# Reading an Interface Residue by Residue: A Minibinder Against a PAAR Domain-Containing Protein

The most distinctive residue of this site is a cysteine on the target, the first in a short Cys-Lys-Cys stretch where a strand gives way to a loop. The target is a PAAR domain-containing protein from unclassified Massilia, and the sequence shown may be one domain of it. PAAR proteins are best known for capping the spike of bacterial type VI secretion systems.

Target sequence: MPDRFYMTLGATTTAGGEVTSASSLTAIDGAAIALEGDTVSCPRCLSDGVIAPDGPRLDVAHEGRQYALDGDLCLCKCNPPPRLVAVQTRSGQRVEA

The binder is an 85-residue minibinder, and it started from this sequence.

Starting design: MSEEEYEELLKEAKRLIKKIYSDPELREFFRKKFGKHGDVYEYQFEIILNAESPEEFSSSQRAAMKFIYKQLSKLIEEYRREKSQ

Co-folded model of the target and the binder:
């Protein structure tokens, strides 16, 4: 069972935002997995943020960009920055603390 | 991370931000690299510069500072490589 789930296109943040780009070549239930630096809309601060990885993860990347996981940051003009919330719990990374 | 490690991280992040603000070529390189998201990064810079201790930060503010420090370290290294060619 994965410890951290992949973020996908259309998934949300703790501020009600939404992942609006997903640049990997892999999809779960038809929604592409997002990467570090992909765009997130934020209705709270009205800025377009970027996905900023936080926390343990496997050393894997797509073209030098880490795969986005639940709990990663939405780096926008909110303070504190919101966190990403996965919409699925079937696929992710098993990470050691 | 220990509180001591976060104290050092805050100090180092401020140093890198000030380096960017004090060097017009490096600041232009930063704006070019991050494009439309430059404003989001600069918002985080101001939060970091105005903090006196990491105790002022929530867990997500601390995580943002770590990410910013890593991105700025990479940026400056890339800048130095390009200037040396």
């Amino acid at each position: 069972m994965p410890d951290r789930f992949y973020m996908t296109l259309g998934a949300t943040t703790t501020a009600g935002g939404e992942v609006t780009s997903a640049s990997s070549l892999t999809a779960i239930d038809g929604a592409a997995i997002a990467l570090e630096g992909d765009t997130v809309s934020c209705p709270r601060c009205l800025s377009d943020g970027v996905i900023a990885p936080d926390g343990p993860r496997l050393d894997v990347a797509h073209e030098g960009r880490q795969y986005a996981l639940d709990g990663d940051l939405c780096l926008c003009k909110c303070n504190p920055p919101p966190r990403l919330v996965a919409v699925q719990t079937r696929s992710g990374q098993r990470v050691e603390a | 991370m220990s509180e001591e490690e976060y104290e050092e991280l805050l100090k180092e992040a401020k140093r890198l931000i000030k380096k960017i603000y004090s060097d017009p070529e490096l600041r232009e390189f930063f704006r070019k690299k991050f494009g439309k998201h430059g404003d989001v990064y600069e918002y985080q810079f101001e939060i970091i510069l105005n903090a006196e201790s990491p105790e002022e930060f929530s867990s997500s503010q601390r995580a943002a500072m770590k990410f910013i420090y890593k991105q700025l370290s990479k940026l400056i290294e890339e800048y130095r490589r390009e200037k040396s060619q």

That cysteine is Cys76 of the target. Beside it lie the apolar Leu75 and the charged Lys77, followed by Asn79, Pro80 and Pro81. Arg83 and Leu73 flank this stretch, while Glu36, Asp48, Val50, Ala52, Pro53 and Asp54 complete the surface. The site therefore mixes greasy patches with charges of both signs.

The binder met it with two helices. From helix 3, Val40 packed on Leu75 and Cys76, Tyr43 lay against Lys77 and Asn79, and Gln44 reached the backbone of Cys76. From helix 4, Ser60 and Gln61 faced the proline-rich loop, Ala63 sat on Asp54 and Leu73, and Phe67 covered Ala52, Pro53 and Leu75.

All the structures and binding outcomes below were estimated by computation, and none has been measured. Each candidate is compared with the current lead, meaning the best design up to that point. Before reading each outcome, try to guess it from the substitution.

## 1. Candidate p.Ala64Pro

p.Ala64Pro, in helix 4 of the binder, had a neutral predicted effect, and the starting design remained the current lead. Ala64 had only grazed the target's Leu73, Leu75 and Pro81, whereas Pro64 packed against Leu73 and Leu75. Elsewhere, binder Lys36 gained a salt bridge with Asp48, but Gln44 lost its hydrogen bond to the backbone of Cys76, and Tyr43 and Ile47 lost their packing on Asn79. The gains and losses may have offset one another.

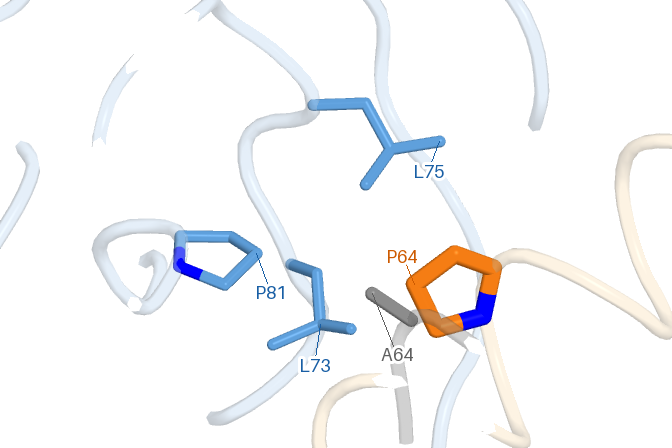
Close-up of p.Ala64Pro with target residues Leu73, Leu75 and Pro81; the old side chain is gray, the new one orange and the target's residues blue. Here and below, any dashes link polar atoms that lie close in one sampled model; only those that persist from model to model count as bonds in the text.

## 2. Candidate p.Tyr43Ile/Gln44Asn

p.Tyr43Ile/Gln44Asn, a pair in helix 3, had a positive predicted effect: it ranked better and became the current lead. Tyr43 had packed on Lys77 and Asn79 of the target and hydrogen-bonded to the backbone of Lys77; Ile43 kept only the packing on Lys77. Gln44 had packed on Leu75 and bonded to the backbone of Cys76, while Asn44 merely brushed both residues. Binder residues Tyr41 and Ile68 gained packing on Leu75, and Phe67 gained packing on Glu36. These direct losses do not explain the improvement, and the pair does not show which substitution helped.

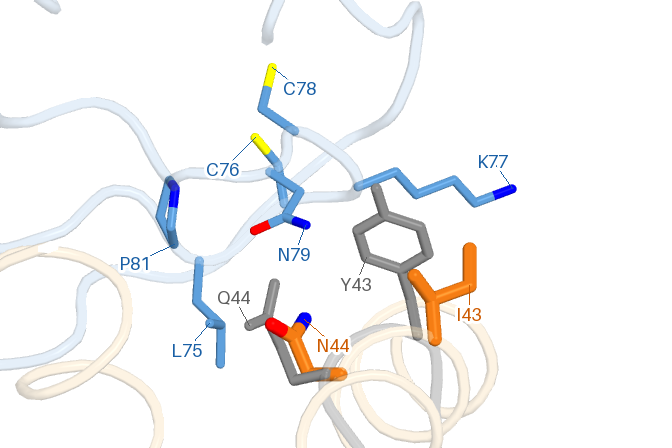
Close-up of p.Tyr43Ile/Gln44Asn with target residues Leu75, Cys76, Lys77, Cys78, Asn79 and Pro81.

## 3. Candidate p.Tyr41Phe/Ala63Arg

p.Tyr41Phe/Ala63Arg ranked far worse, a large negative predicted effect, so the current lead was unchanged. In that lead, Tyr41 of helix 3 packed on the target's Leu75, and Ala63 of helix 4 packed on Asp54 and Leu73. With both substitutions in place, the model no longer placed the binder reliably on the target, so there are no new contacts to interpret. A long, charged arginine replacing a small alanine beside Leu73 is a plausible source of trouble, but this pair alone cannot establish it.

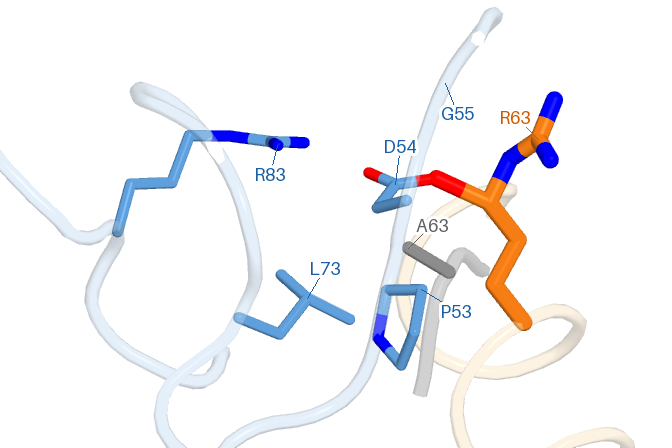
Close-up of p.Ala63Arg with target residues Pro53, Asp54, Gly55, Leu73 and Arg83.

## 4. Candidate p.Lys66Val

p.Lys66Val, in helix 4, ranked level with the current lead and was not carried forward. Lys66 had only a marginal contact with the target's Asp54, and Val66 had no lasting contact at all. Meanwhile, binder Asn44 gained a hydrogen bond to the backbone of Cys76. Opposite charges at Lys66 and Asp54 might look valuable on paper, but the contact was so slight that losing it probably cost little.

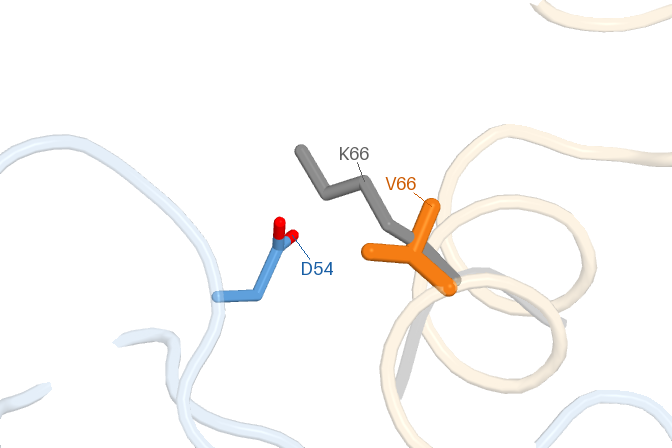
Close-up of p.Lys66Val with target residue Asp54.

## 5. Candidate p.Ser60Glu/Gln61Asn

For p.Ser60Glu/Gln61Asn, neighbors in helix 4, the predicted effect was positive; the candidate ranked better and became the current lead. Ser60 had packed on the target's Pro81 and hydrogen-bonded to the Pro81 backbone and to Arg83. Glu60 instead packed on Leu73 and Arg83 and formed a salt bridge with Arg83. Asn61 kept the hydrogen bond to Asn79 that Gln61 had made, but gave up packing on Pro80. Pairing a negative glutamate with a positive arginine suits this corner and may have contributed, though the two substitutions were not separated.

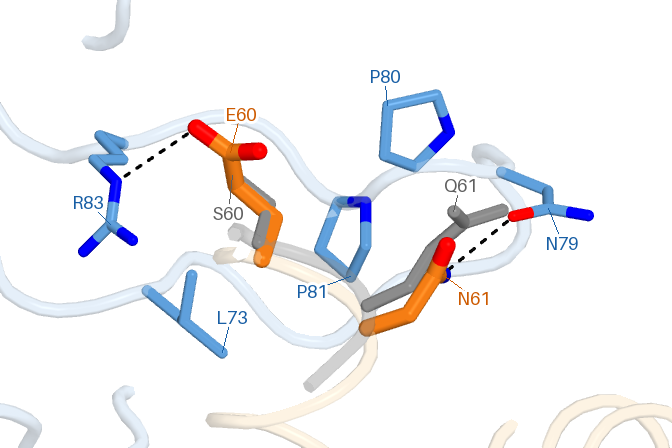
Close-up of p.Ser60Glu/Gln61Asn with target residues Leu73, Asn79, Pro80, Pro81 and Arg83.

## 6. Candidate p.Ser59Asp/Ile68Tyr

p.Ser59Asp/Ile68Tyr, both in helix 4, ranked far worse, and the current lead stood. Ser59 had hydrogen-bonded to Arg83 of the target, a residue Asp59 only grazed. Ile68 had packed on Leu75, and Tyr68 still did. Around them, however, Val40 and Tyr41 lost their packing on Leu75, and Gln71 lost its hydrogen bond to Glu36. The bulkier tyrosine may have crowded the other residues that share Leu75, but the aspartate changed at the same time.

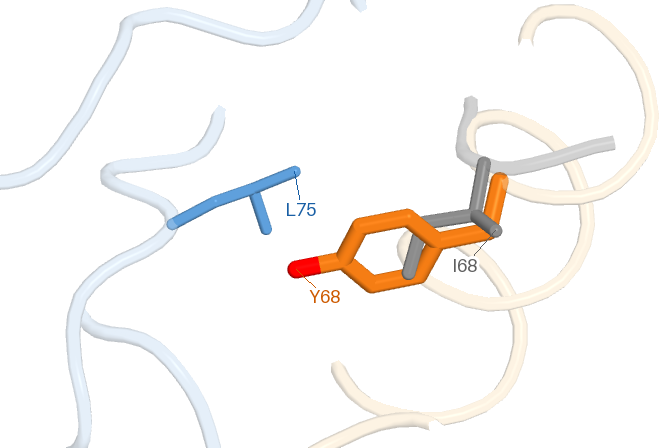
Close-up of p.Ile68Tyr with target residue Leu75.

## 7. Candidate p.Glu60Asp

Shortening an acidic side chain in helix 4, p.Glu60Asp left the predicted ranking about where it was, and Glu60 stayed in the current lead. Glu60 had packed on the target's Leu73 and Arg83 and held a salt bridge with Arg83. Asp60 kept the salt bridge but packed on Pro81 instead, while binder Ser59 lost its hydrogen bond to Arg83. The shared negative charge is the likeliest reason the two residues performed alike.

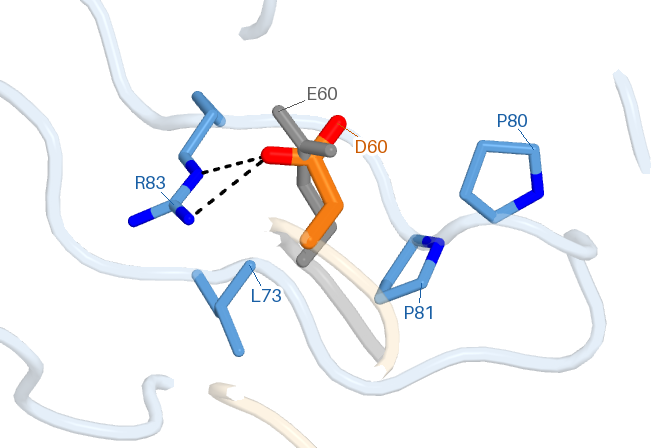
Close-up of p.Glu60Asp with target residues Leu73, Pro80, Pro81 and Arg83.

## 8. Candidate p.Val40Met/Ala64Tyr

p.Val40Met/Ala64Tyr had a strongly negative predicted effect and was set aside. In the current lead, Val40 of helix 3 packed on the target's Leu75, Cys76 and Lys77, while Ala64 of helix 4 only skimmed Leu73, Leu75 and Pro81. The substituted binder had no dependable placement, so the fate of these contacts is unknown. Both new side chains are larger than the ones they replaced, and added bulk is a reasonable suspect, but blame cannot be divided between them.

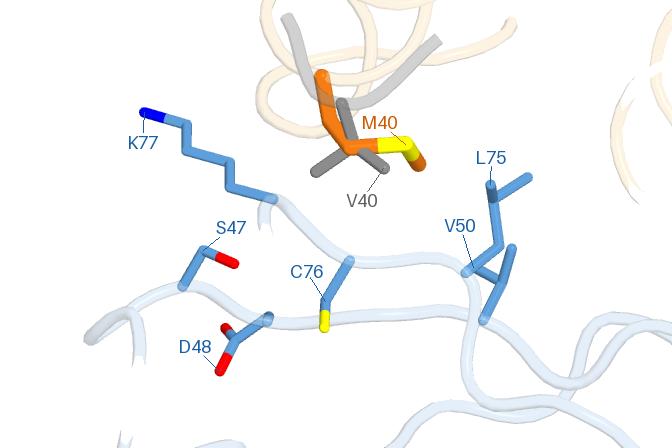
Close-up of p.Val40Met with target residues Ser47, Asp48, Val50, Leu75, Cys76 and Lys77.

## 9. Candidate p.Val40Glu

Tested alone in helix 3, p.Val40Glu ranked far worse, and Val40 was retained in the current lead. Val40 had packed on Leu75, Cys76 and Lys77 of the target. Glu40 kept Cys76 and Lys77 and added Ser47, but lost Leu75, and no salt bridge with Lys77 appeared. Hydrogen bonds from Asn44 to the Cys76 backbone and from Ser59 to Arg83 were also lost. A likely reason is the cost of burying a negative charge where an apolar side chain had been.

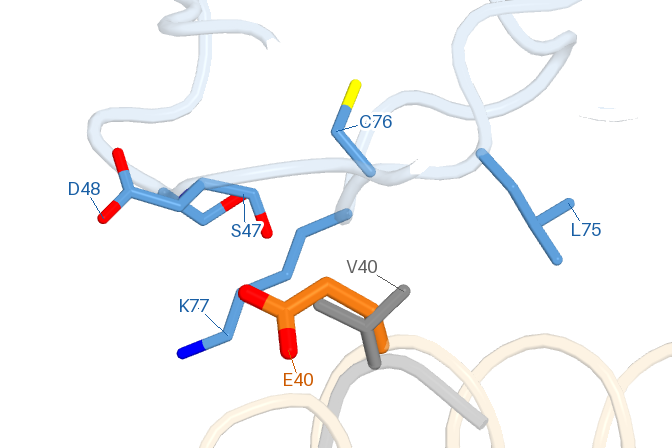
Close-up of p.Val40Glu with target residues Ser47, Asp48, Leu75, Cys76 and Lys77.

## 10. Candidate p.Tyr41Phe

p.Tyr41Phe, now without a partner, gave no clear predicted change, and the current lead kept Tyr41. This helix 3 residue had packed on the target's Leu75; Phe41 made only light contact with Leu75 and Val50. The two side chains differ by one hydroxyl, which evidently mattered little to the prediction. The result also makes this substitution a less likely culprit in Candidate 3 and shifts suspicion toward p.Ala63Arg, although the two tests used different leads.

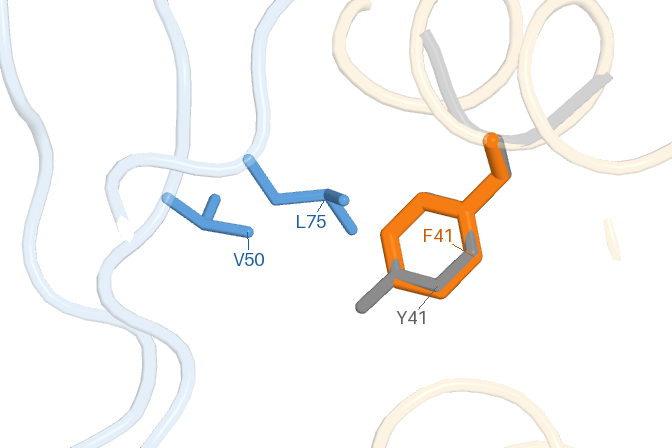
Close-up of p.Tyr41Phe with target residues Val50 and Leu75.

## 11. Candidate p.Ala63Trp

p.Ala63Trp, in helix 4, ranked worse than the current lead and was not kept. Ala63 had packed on the target's Asp54 and Leu73. Trp63 held on to Asp54 and reached Gly55 and Pro56, but lost Leu73. At a distance, Val40 and Tyr41 lost their packing on Leu75, and Ser59 lost its hydrogen bond to Arg83, even as Lys36 gained a salt bridge with Asp48. The large indole probably needed more room than this position offers, disturbing contacts elsewhere.

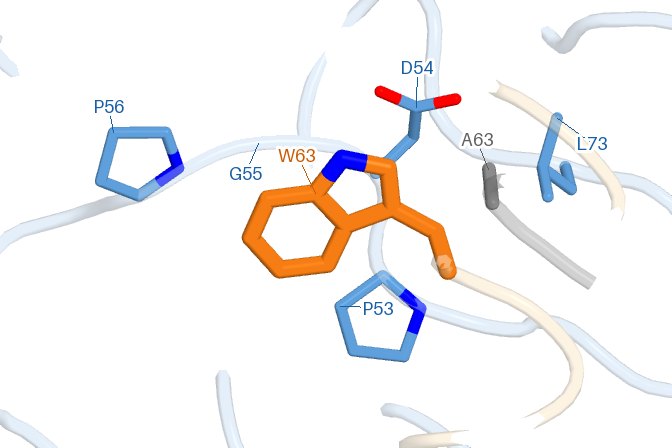
Close-up of p.Ala63Trp with target residues Pro53, Asp54, Gly55, Pro56 and Leu73.

## 12. Candidate p.Asn44His

With p.Asn44His, a single substitution in helix 3, the predicted effect was positive: the candidate ranked better and became the current lead. Asn44 had hydrogen-bonded to the backbone of Cys76 on the target. His44 preserved that bond and also packed on Leu75 and Pro81. Histidine combines a polar side chain with an aromatic ring, so it could plausibly serve the loop backbone and its apolar neighbors together.

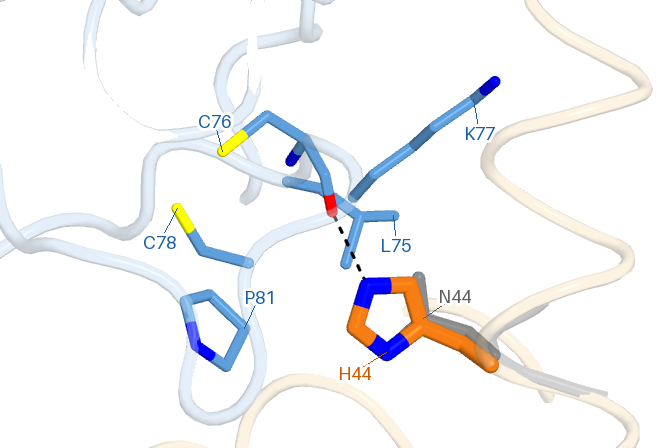
Close-up of p.Asn44His with target residues Leu75, Cys76, Lys77, Cys78 and Pro81.

## 13. Candidate p.Ile47Gln/Glu60Leu

p.Ile47Gln/Glu60Leu ranked far worse, leaving the current lead in place. Ile47 of helix 3 had packed on the target's Asn79, which Gln47 barely reached. In helix 4, Glu60 had packed on Leu73, Pro80 and Arg83 and formed a salt bridge with Arg83; Leu60 kept only the packing on Arg83. Val40 also lost Leu75, His44 lost Pro81, and Asn61 lost its hydrogen bond to Asn79. Leucine cannot replace glutamate's charge, a probable part of the penalty, but the share due to Gln47 is unknown.

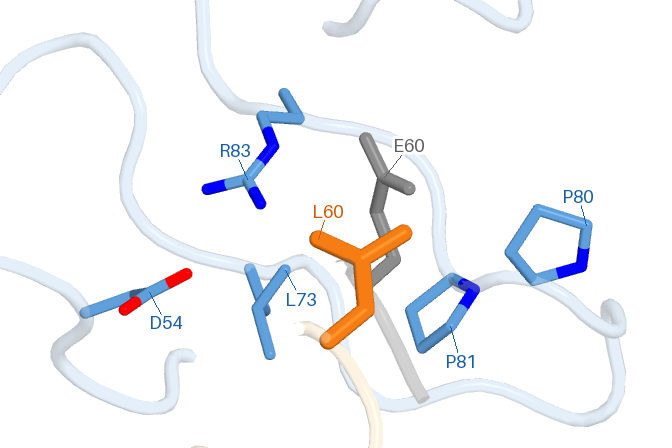
Close-up of p.Glu60Leu with target residues Asp54, Leu73, Pro80, Pro81 and Arg83.

## 14. Candidate p.Ile47Asn/Ala63Tyr

The predicted effect of p.Ile47Asn/Ala63Tyr was strongly negative, and neither substitution was carried forward. Asn47, in helix 3, was left with a glancing contact to the target's Asn79, where Ile47 had packed. Tyr63, in helix 4, still packed on Asp54 but lost the Leu73 contact made by Ala63. Val40 lost its packing on Leu75, and His44 lost Pro81. The loss of Leu73 echoes p.Ala63Trp, so excess size at position 63 may again be involved, with Asn47 as a possible contributor.

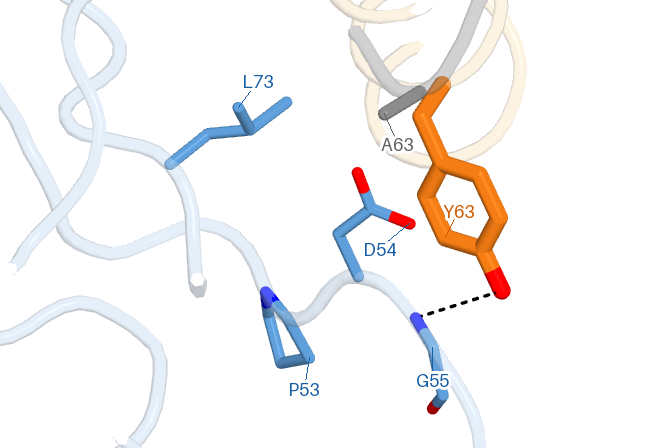
Close-up of p.Ala63Tyr with target residues Pro53, Asp54, Gly55 and Leu73.

## 15. Candidate p.Phe67Tyr

p.Phe67Tyr, in helix 4, ranked about the same, so the current lead kept Phe67. Phe67 had packed on the target's Glu36, Ala52, Pro53 and Leu75. Tyr67 retained all of that packing and added a hydrogen bond to Glu36, while binder His37 lost its hydrogen bond to the backbone of Asp48. Both residues offer an aromatic ring, which is probably what this position uses; the extra hydroxyl brought no clear predicted benefit.

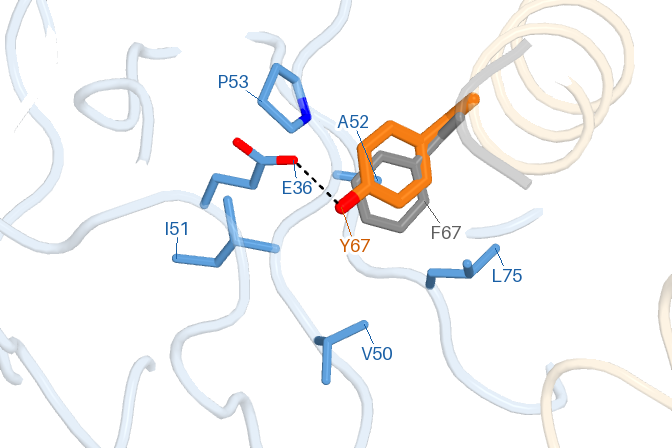
Close-up of p.Phe67Tyr with target residues Glu36, Val50, Ile51, Ala52, Pro53 and Leu75.

## 16. Candidate p.Val40Ala/Lys70Ala

p.Val40Ala/Lys70Ala produced no clear predicted change, and the current lead was retained. Val40, in helix 3, had packed on the target's Leu75, Cys76 and Lys77; Ala40 lost only Leu75. Lys70, in helix 4, had made slight contact with Glu36 and Gln66, and Ala70 made none that lasted. His44 gained a hydrogen bond to the backbone of Cys78. Glu40 had also lost Leu75, yet ranked far worse, so its charge looks a better explanation for that result than the missing contact.

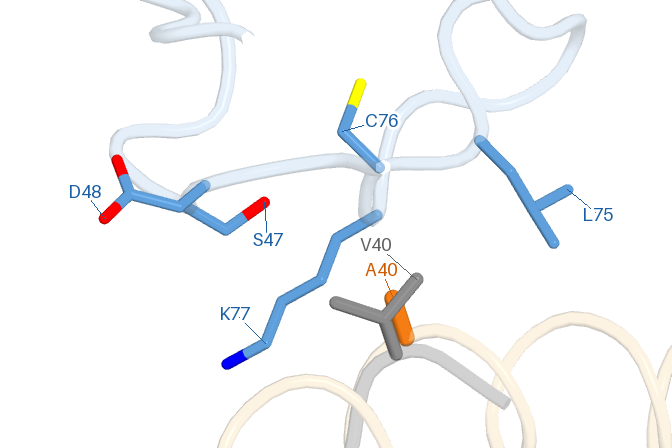
Close-up of p.Val40Ala with target residues Ser47, Asp48, Leu75, Cys76 and Lys77.

## 17. Candidate p.Val40Met/Phe67Arg

p.Val40Met/Phe67Arg ranked far worse and was dropped. Val40 had packed on the target's Leu75, Cys76 and Lys77, and Phe67 on Glu36, Ala52, Pro53 and Leu75. After the change, the predicted placement was too uncertain for either new side chain to be assigned contacts. Replacing an aromatic ring with a charged arginine over Ala52, Pro53 and Leu75 is an unfavorable exchange in principle, but Met40 changed too and its own effect remains unresolved.

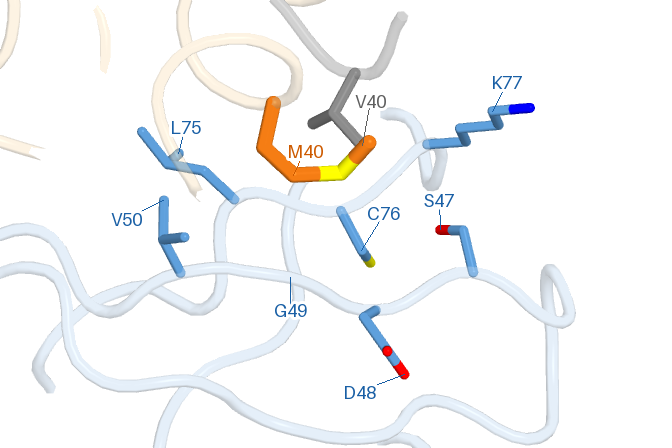
Close-up of p.Val40Met with target residues Ser47, Asp48, Gly49, Val50, Leu75, Cys76 and Lys77.

## 18. Candidate p.Ser59Trp/Ile68His

p.Ser59Trp/Ile68His, both in helix 4, had a large negative predicted effect, and the current lead held. Ser59 had hydrogen-bonded to the target's Arg83, which Trp59 only touched lightly. Ile68 had packed on Leu75, but His68 barely met it. Val40 and His44 also lost their packing on Leu75, and His37 lost its bond to the Asp48 backbone. A more polar residue at 68 probably suits Leu75 less well than isoleucine, though the bulky Trp59 may share responsibility.

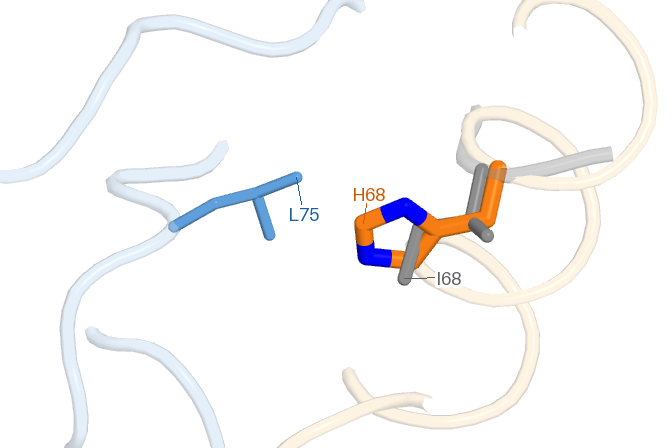
Close-up of p.Ile68His with target residue Leu75.

## 19. Candidate p.Val40Trp/His44Ser

p.Val40Trp/His44Ser, a pair in helix 3, ranked worse, and the current lead was not replaced. Trp40 packed on the target's Val50 and Leu75, giving up the Cys76 and Lys77 contacts of Val40. Ser44 lost everything His44 had provided: packing on Leu75 and Pro81, and the hydrogen bond to the Cys76 backbone. Asp39 gained a salt bridge with Lys77, but His37 lost its contacts with Asp48 and Val50. Serine is probably too small to replace histidine here, although Trp40 confounds the comparison.

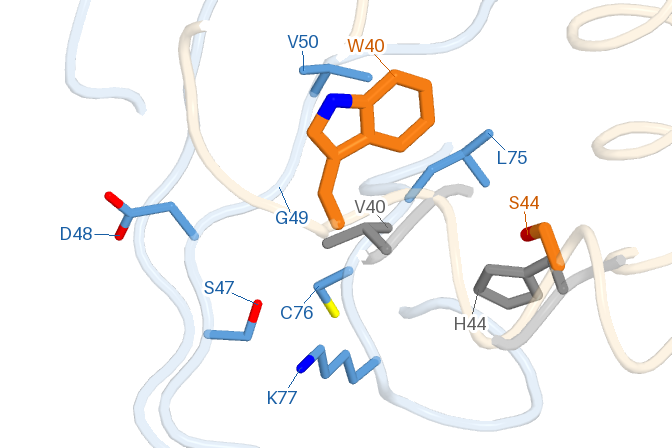
Close-up of p.Val40Trp/His44Ser with target residues Ser47, Asp48, Gly49, Val50, Leu75, Cys76 and Lys77.

## The best design overall

Candidate 12 finished as the best design, and it ranked far better than the starting design in the predictions. Relative to the start, it carried p.Tyr43Ile/Gln44His/Ser60Glu/Gln61Asn.

Final design: MSEEEYEELLKEAKRLIKKIYSDPELREFFRKKFGKHGDVYEIHFEIILNAESPEEFSSENRAAMKFIYKQLSKLIEEYRREKSQ

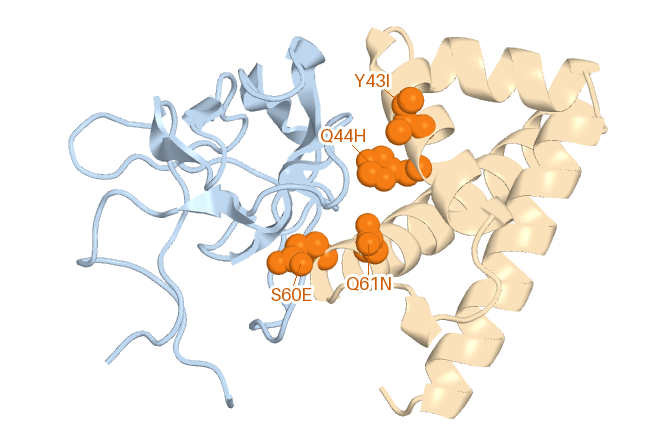
The whole final complex, with the target pale blue, the binder pale orange and the side chains that differ from the start shown as orange spheres.

## What this target wants from a binder

The predictions favored a compact apolar center with polar and charged contacts around it. On helix 3, position 40 faced Leu75, Cys76 and Lys77 and suited a small, uncharged side chain. Valine served well, and alanine was tolerated alongside p.Lys70Ala. Glutamate alone was strongly disfavored; methionine and tryptophan appeared only in pairs that ranked lower, so their own effects remain open.

Position 44 favored a side chain able to bond to the Cys76 backbone while covering Leu75 and Pro81. Histidine did both and outranked asparagine. Ile43 and Asn61 belonged to successful pairs, but neither was tested alone.

On helix 4, position 60 favored a negative charge facing Arg83, with glutamate and aspartate ranking alike. Position 63 favored small alanine: tryptophan alone ranked worse, and arginine and tyrosine occurred in pairs that ranked far worse. Position 67 favored an aromatic ring, either phenylalanine or tyrosine, over Ala52, Pro53 and Leu75.

The evidence was less direct for Ile47 against Asn79, Ser59 beside Arg83, and Ile68 on Leu75. Their replacements were tried only in unsuccessful pairs, so keeping the original residues is the cautious choice. Positions 41 and 66 tolerated the single substitutions tried, as did 64 with proline.

In short, the predictions favor keeping charge away from the surface around Leu75, avoiding bulk at position 63, and placing an acid opposite Arg83. They also show why contacts need careful reading: a new contact did not guarantee a better ranking, and some lost contacts cost little.